Engineer: A loop glycine with accessible backbone marks the site on our target, a bacterial DUF4242 domain-containing protein.

Target: MRGTISSDGEISMPRYLVTRTLPPLSQEQLAAVGKSVVATCDRMGMQWVRSHITSDGKRSFCEFEAPSAEACRKHAEAAGLPVDEVIAIGAEIGPDQFR

Starting nanobody: QVQLQESGGGLVQAGGSLRLSCAGSGRISDDFIAAWFRQAPGKEREFVSSIFPSGSLLVYRDSVKGRFTIARDNAANAVYLQMNSLKPEDTAVYYCAAYDQVDPEEYWGQGTQVTVSS

Analyst: That is target Gly80, hydrogen-bonded to binder Ser50. Binder CDR2 also covers target Leu22, Leu25, Val33 and Leu81, while CDR3 reaches target Arg43 and Ala78. All structures and outcomes here are computed, not measured.

Engineer: Binder Phe52 contacts target Ala32, Val33 and Leu81, and binder Ser56's backbone bonds to Gln29. F52Y with S56Y: gain, loss or wash?

Analyst: A predicted loss. Tyr52 and Tyr56 bond to the target backbone at Ala79 and Glu28, respectively, but give up Leu81 and Gln29, possibly a poor trade.

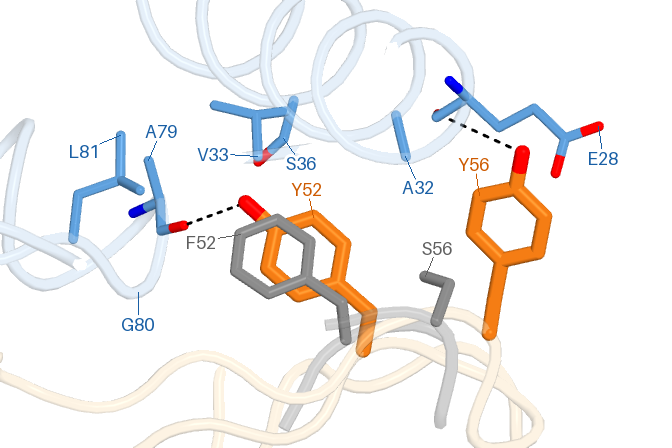
F52Y and S56Y (old side chains gray, new orange) near target Glu28, Ala79 and Leu81 (blue). Throughout, dashed lines are the polar contacts of just the one model drawn; the text follows the consensus of the predictions, so the two can differ.

Engineer: Binder Tyr99 contacts target Glu77 and Ala78, Gln101 meets Ser36, and Glu106 grazes Arg43 and Ala78. True or false: Y99I, Q101S and E106N weaken binding.

Analyst: False, predicted binding strengthens, making this the current lead. Ile99 keeps Ala78, and Ser101's backbone bonds to Arg43. That bond may help, though no substitution is isolated.

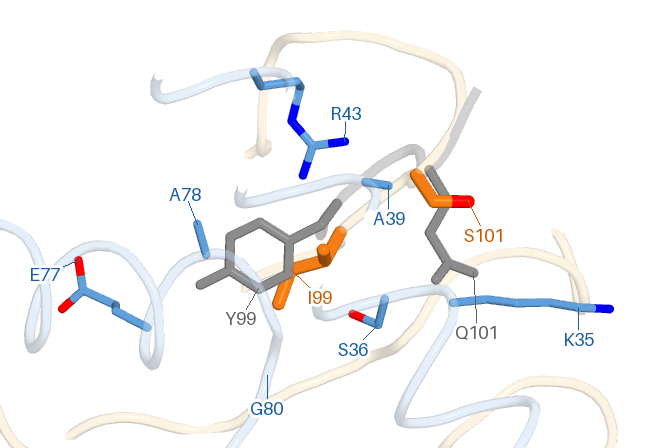
Y99I and Q101S near target Ser36, Arg43 and Ala78.

Engineer: Binder Gly55 has no steady contact. Suppose G55A were present: a poorer binder?

Analyst: No, a better one in prediction, and it carries forward. Ala55 rests against target Glu28 and Gln29, its backbone bonding to Gln29. The methyl probably adds packing and may steady CDR2.

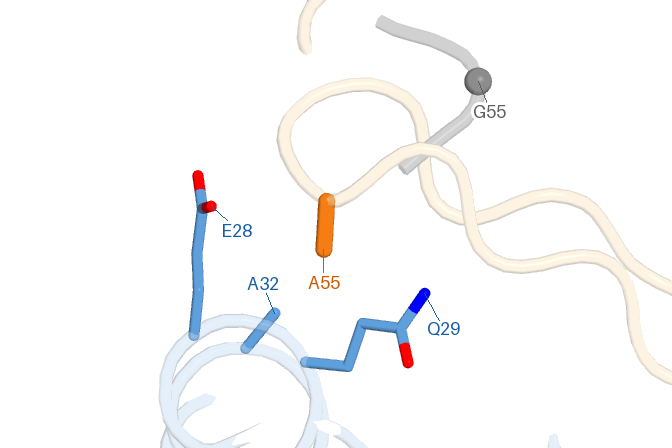
G55A near target Glu28 and Gln29, with the old binder overlaid on the new pose.

Engineer: Are S50L, F52I, A55N and L57M together an upgrade? The old residues' target partners include Gly80, Leu81, Gln29 and Leu25, respectively.

Analyst: No, a large predicted downgrade. The variant cannot be placed reliably, so contacts cannot explain it.

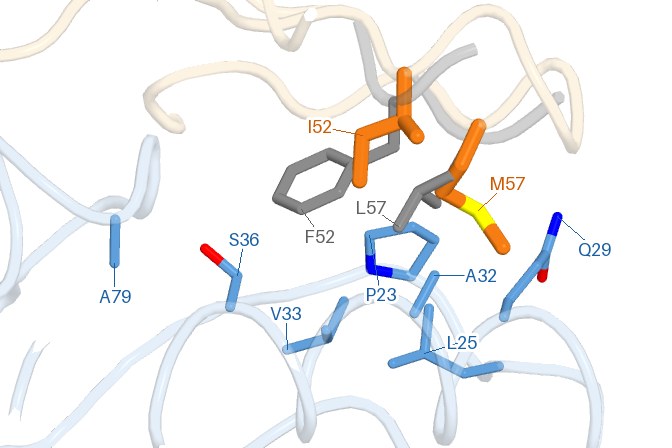
F52I and L57M overlaid on the earlier pose, near target Leu25 and Val33.

Engineer: Binder Leu57 contacts target Leu25 and Gln29, while Asp100 and Asp103 skim Arg43. I only have budget for improvements. Does L57P with D100Y and D103N qualify?

Analyst: It doesn't; predicted binding falls sharply. Asn103's backbone bonds to Arg43, but Pro57 loses Leu25 and binder Ala55 loses its contacts. Proline may distort CDR2.

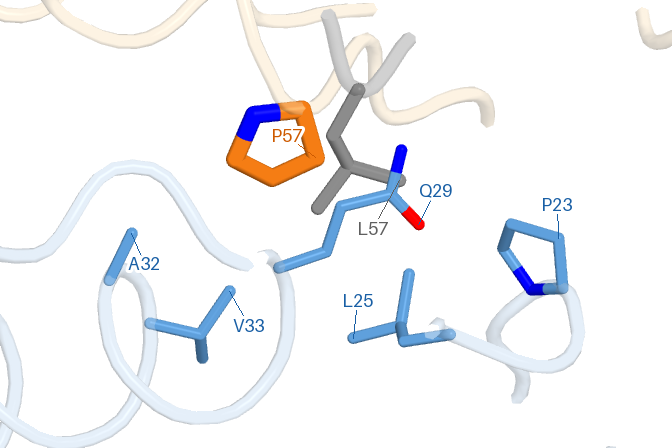
L57P near target Leu25 and Gln29.

Engineer: Binder Ser50 holds target Gly80, Ala55 meets Glu28 and Gln29, and Asp100 grazes Arg43. What is the net effect of S50G, A55Y and D100P?

Analyst: A large predicted loss. With no dependable placement, the cause stays open.

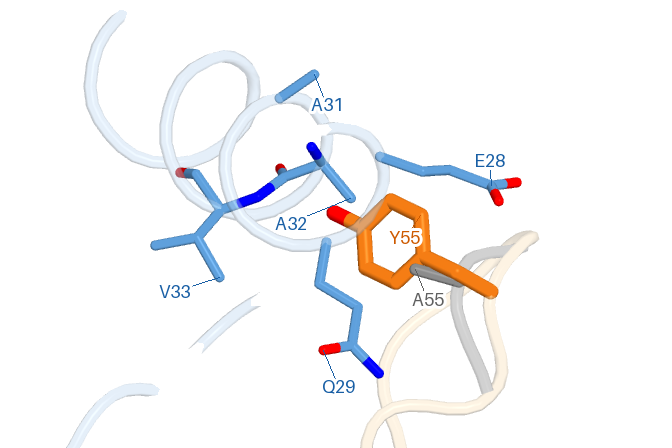
A55Y overlaid on the earlier pose, near target Glu28 and Gln29.

Engineer: Binder Val59 lies against target Leu22 and Pro82, and Pro104 against Arg43. Quick check on V59I with P104V: gain, loss or wash?

Analyst: A predicted gain, and both stay. Ile59 keeps the same partners, while Val104 adds target Ala39 and a backbone bond to Arg43. Either fuller hydrophobic packing or that bond could explain it.

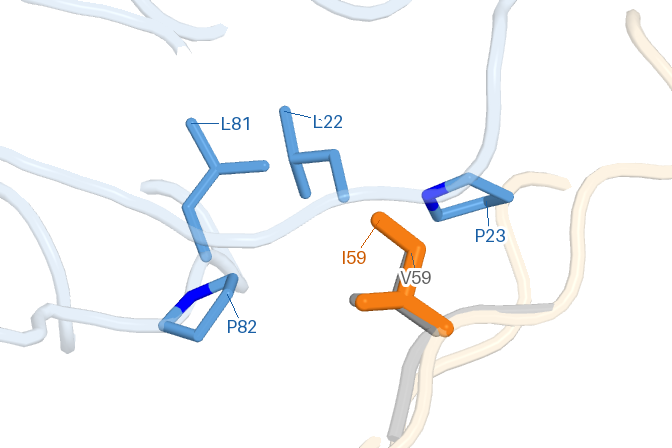
V59I near target Leu22 and Pro82.

Engineer: Binder Ser50 and Asn106 now bond to the target backbone at Gly80 and Ala78. True or false: S50Y with N106H weakens binding.

Analyst: True, predicted binding is far weaker, with no trustworthy pose. Tyrosine may be too bulky beside Gly80, but the histidine could also matter.

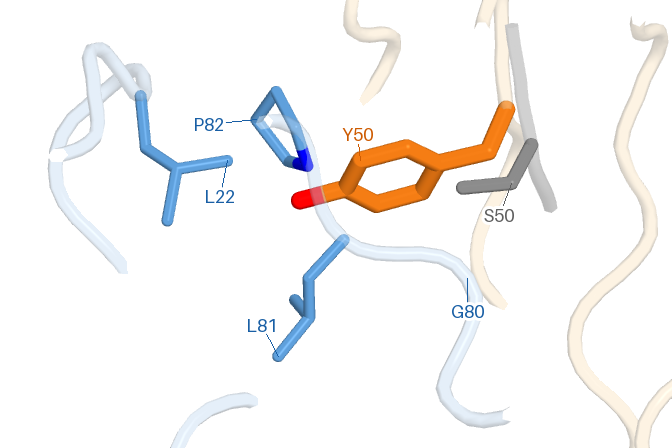
S50Y near target Gly80, Leu81 and Pro82.

Engineer: Binder Val102 lacks a steady partner. Would V102T make a poorer binder?

Analyst: No, it is predicted to be about as good, and the current lead stands. Thr102 skims target Arg43. Binder Ser101 and Asp103 gain backbone bonds to Arg43 as Val104 loses its own, changes that may cancel.

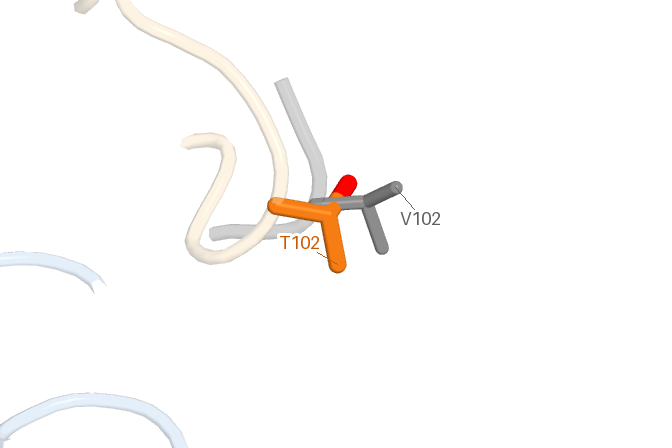
V102T, with no target residue close enough to draw.

Engineer: Binder Leu57 contacts target Leu25 and Gln29, and Leu58 brushes Pro23. Is L57I with L58R an upgrade?

Analyst: No, a predicted downgrade. Arg58 still only brushes Pro23, and Ile57 loses Leu25, suggesting that shape matters as well as hydrophobicity.

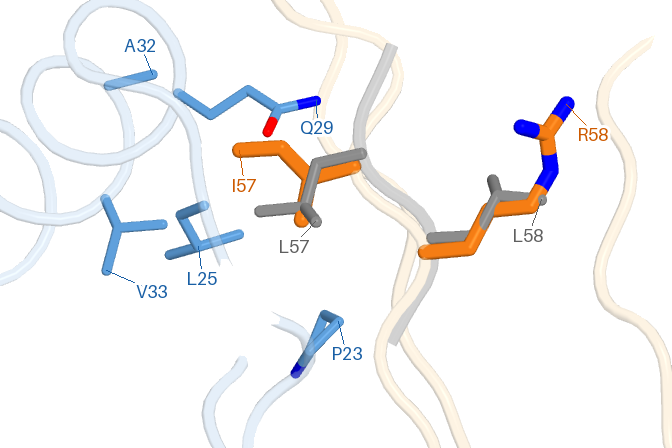
L57I and L58R near target Pro23, Leu25 and Gln29.

Engineer: Binder Ser50 bonds to target Gly80, and Leu58 hardly reaches Pro23. Does S50N with L58Y earn a place in my budget?

Analyst: No, modelled binding drops steeply, although Asn50 keeps the bond and Tyr58 stays peripheral. Binder Ile99 loses target Ala78, so the larger residues may shift the fit, but the contacts hardly explain so large a drop.

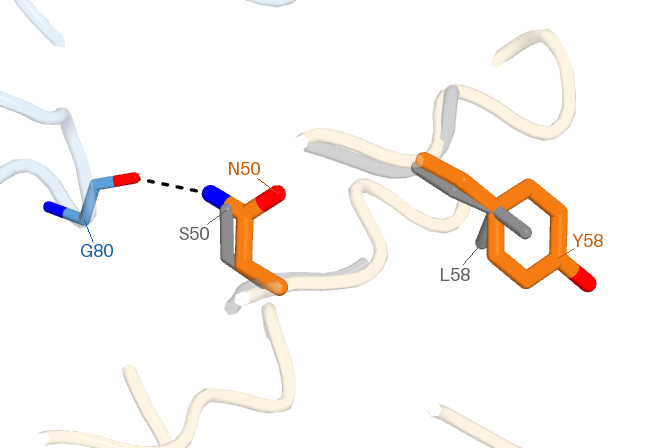
S50N and L58Y with target Gly80.

Engineer: Binder Ala34, in CDR1, makes no steady contact. What is the net effect of A34M?

Analyst: Essentially none is predicted, so it is left out. Met34 finds no target partner either, which probably explains it.

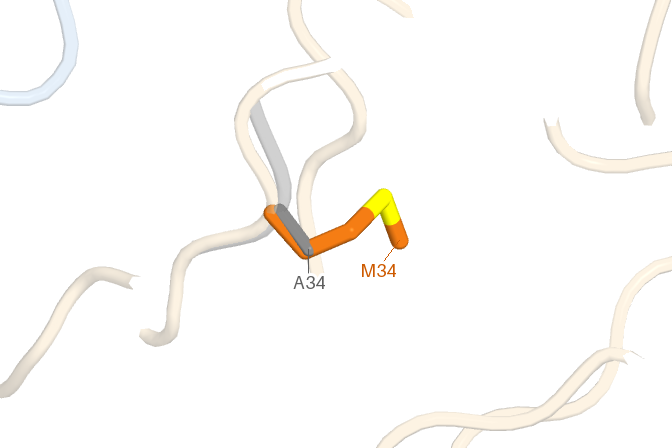
A34M, with no target residue near enough to show.

Engineer: Binder Pro53 and Val102 lack steady contacts, Leu58 grazes target Pro23, and Val104 holds Ala39 and Arg43. P53L, L58T, V102T and V104G: gain, loss or wash?

Analyst: A predicted gain, and all four join the current lead. The new residues touch the target lightly at most, but binder Glu105 now lies against target Arg43, with a salt bridge. Glycine's flexibility may allow that, though its share cannot be separated.

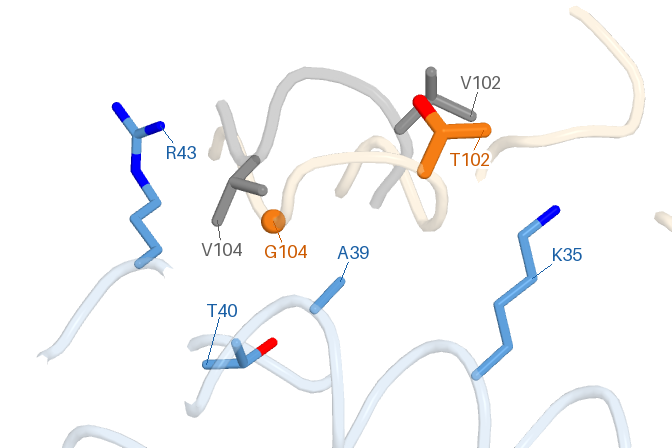
V104G and V102T near target Lys35, Ala39 and Arg43.

Engineer: Binder Phe52 covers target Ala32, Val33 and Leu81. Binder Ile33 and Ser101 lightly touch the target around Ser36, and Asp103 around Arg43. True or false: I33Y, F52L, S101D and D103N weaken binding.

Analyst: True, by a wide predicted margin. Asp101 bonds to Ser36 and forms a salt bridge with Arg43, but binder Glu105 loses that arginine and Leu52 only skims Ala32. Lost aromatic packing and competition for Arg43 are both plausible causes.

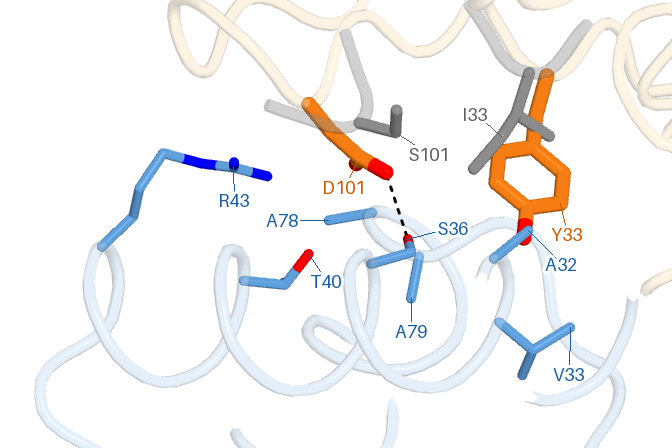
S101D and I33Y near target Ser36, Arg43 and Ala79.

Engineer: Binder Ile33 grazes target Ser36, Ala79 and Gly80, and Glu105 pairs with Arg43. Suppose I33L and E105V were present: a poorer binder?

Analyst: Yes, predicted to be poorer. Leu33 keeps the same light contacts, and Val105 still touches Arg43 but cannot pair with its charge, the likely cost.

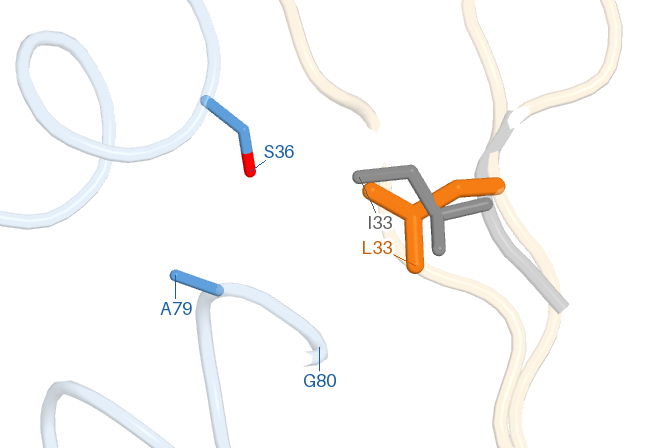
I33L near target Ser36, Ala79 and Gly80.

Engineer: Binder Thr102 brushes target Lys35 and Ala39. Is T102S an upgrade?

Analyst: No, a predicted sideways move, so threonine stays. Ser102 makes the same faint contacts, suggesting the methyl contributes little.

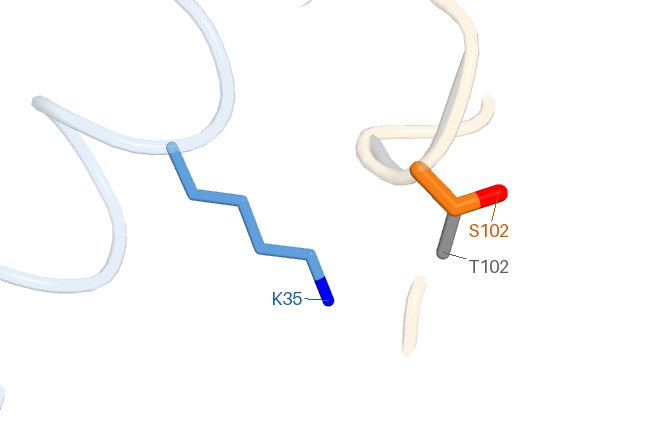
T102S near target Lys35.

Engineer: Binder Asp31 just reaches target Lys35, and Ala55 contacts and bonds to Gln29. Does D31E with A55S qualify for my budget?

Analyst: It doesn't; predicted binding is flat. Glu31 gains a salt bridge to Lys35, while Ser55 touches Gln29 without the backbone bond, perhaps an even exchange.

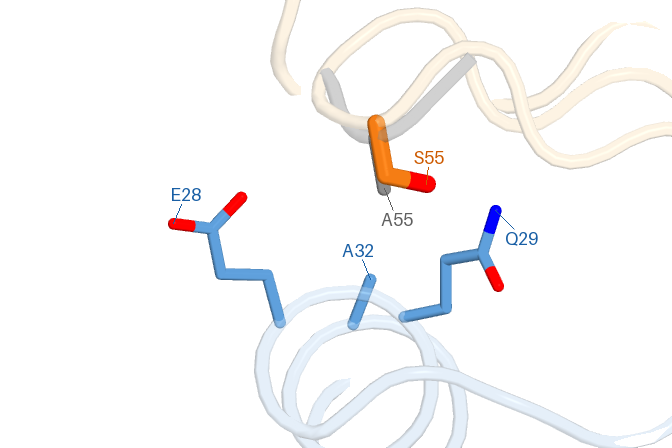
A55S near target Glu28 and Gln29.

Engineer: Binder Leu57 sits against target Leu25 and Gln29. What is the net effect of L57D?

Analyst: A large predicted loss. Asp57 bonds to Gln29 but abandons Leu25. The binder also loses Ser50's bond to target Gly80, Phe52's contact with Leu81 and Arg45's salt bridge to Glu77. A charge beside hydrophobic Leu25 probably unsettles the wider interface.

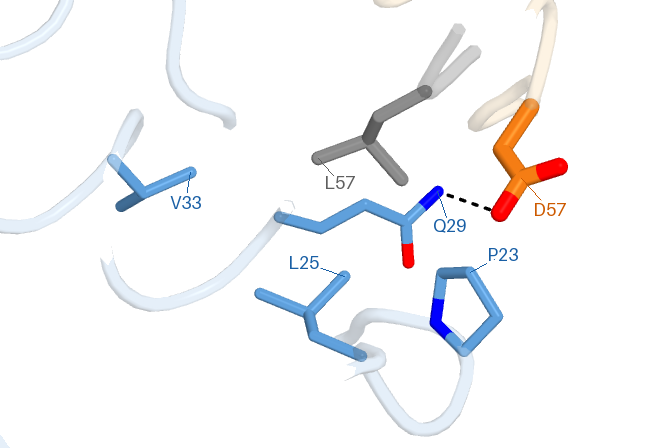
L57D near target Leu25 and Gln29.

Engineer: Which design is best overall?

Analyst: The one carrying P53L, G55A, L58T, V59I, Y99I, Q101S, V102T, P104G and E106N relative to the start. It is predicted to bind far better, with a confidently modelled interface.

Its sequence: QVQLQESGGGLVQAGGSLRLSCAGSGRISDDFIAAWFRQAPGKEREFVSSIFLSASLTIYRDSVKGRFTIARDNAANAVYLQMNSLKPEDTAVYYCAAIDSTDGENYWGQGTQVTVSS

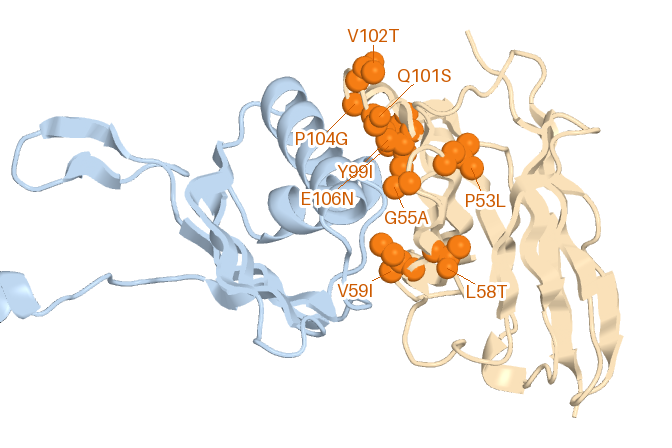
The final complex, with target pale blue, binder pale orange and side chains that differ from the start as orange spheres.

Engineer: What does this target want from a binder?

Analyst: The predictions favor a hydrophobic CDR2 face: aromatic Phe52 on target Ala32, Val33 and Leu81, Leu57 on target Leu25, and Ile59 on target Leu22 and Pro82. Small binder residues complete it, with Ala55 at target Gln29 and Ser50 at target Gly80.

In CDR3, they favor acidic Glu105 against target Arg43, with nonpolar Ile99 and hydrogen-bonding Asn106 at target Ala78. Binder framework residues Phe37, Arg45 and Trp108 meet target Glu77, while binder Phe47 covers target Gly80 to Pro82.

They disfavor aspartate at binder position 57, and the variant removing Glu105's charge also fares worse. So does every variant replacing binder Ser50, Phe52 or Leu57, though only Leu57 is changed alone. Avoid trading this packing for extra polar contacts, which do not by themselves ensure better predicted binding.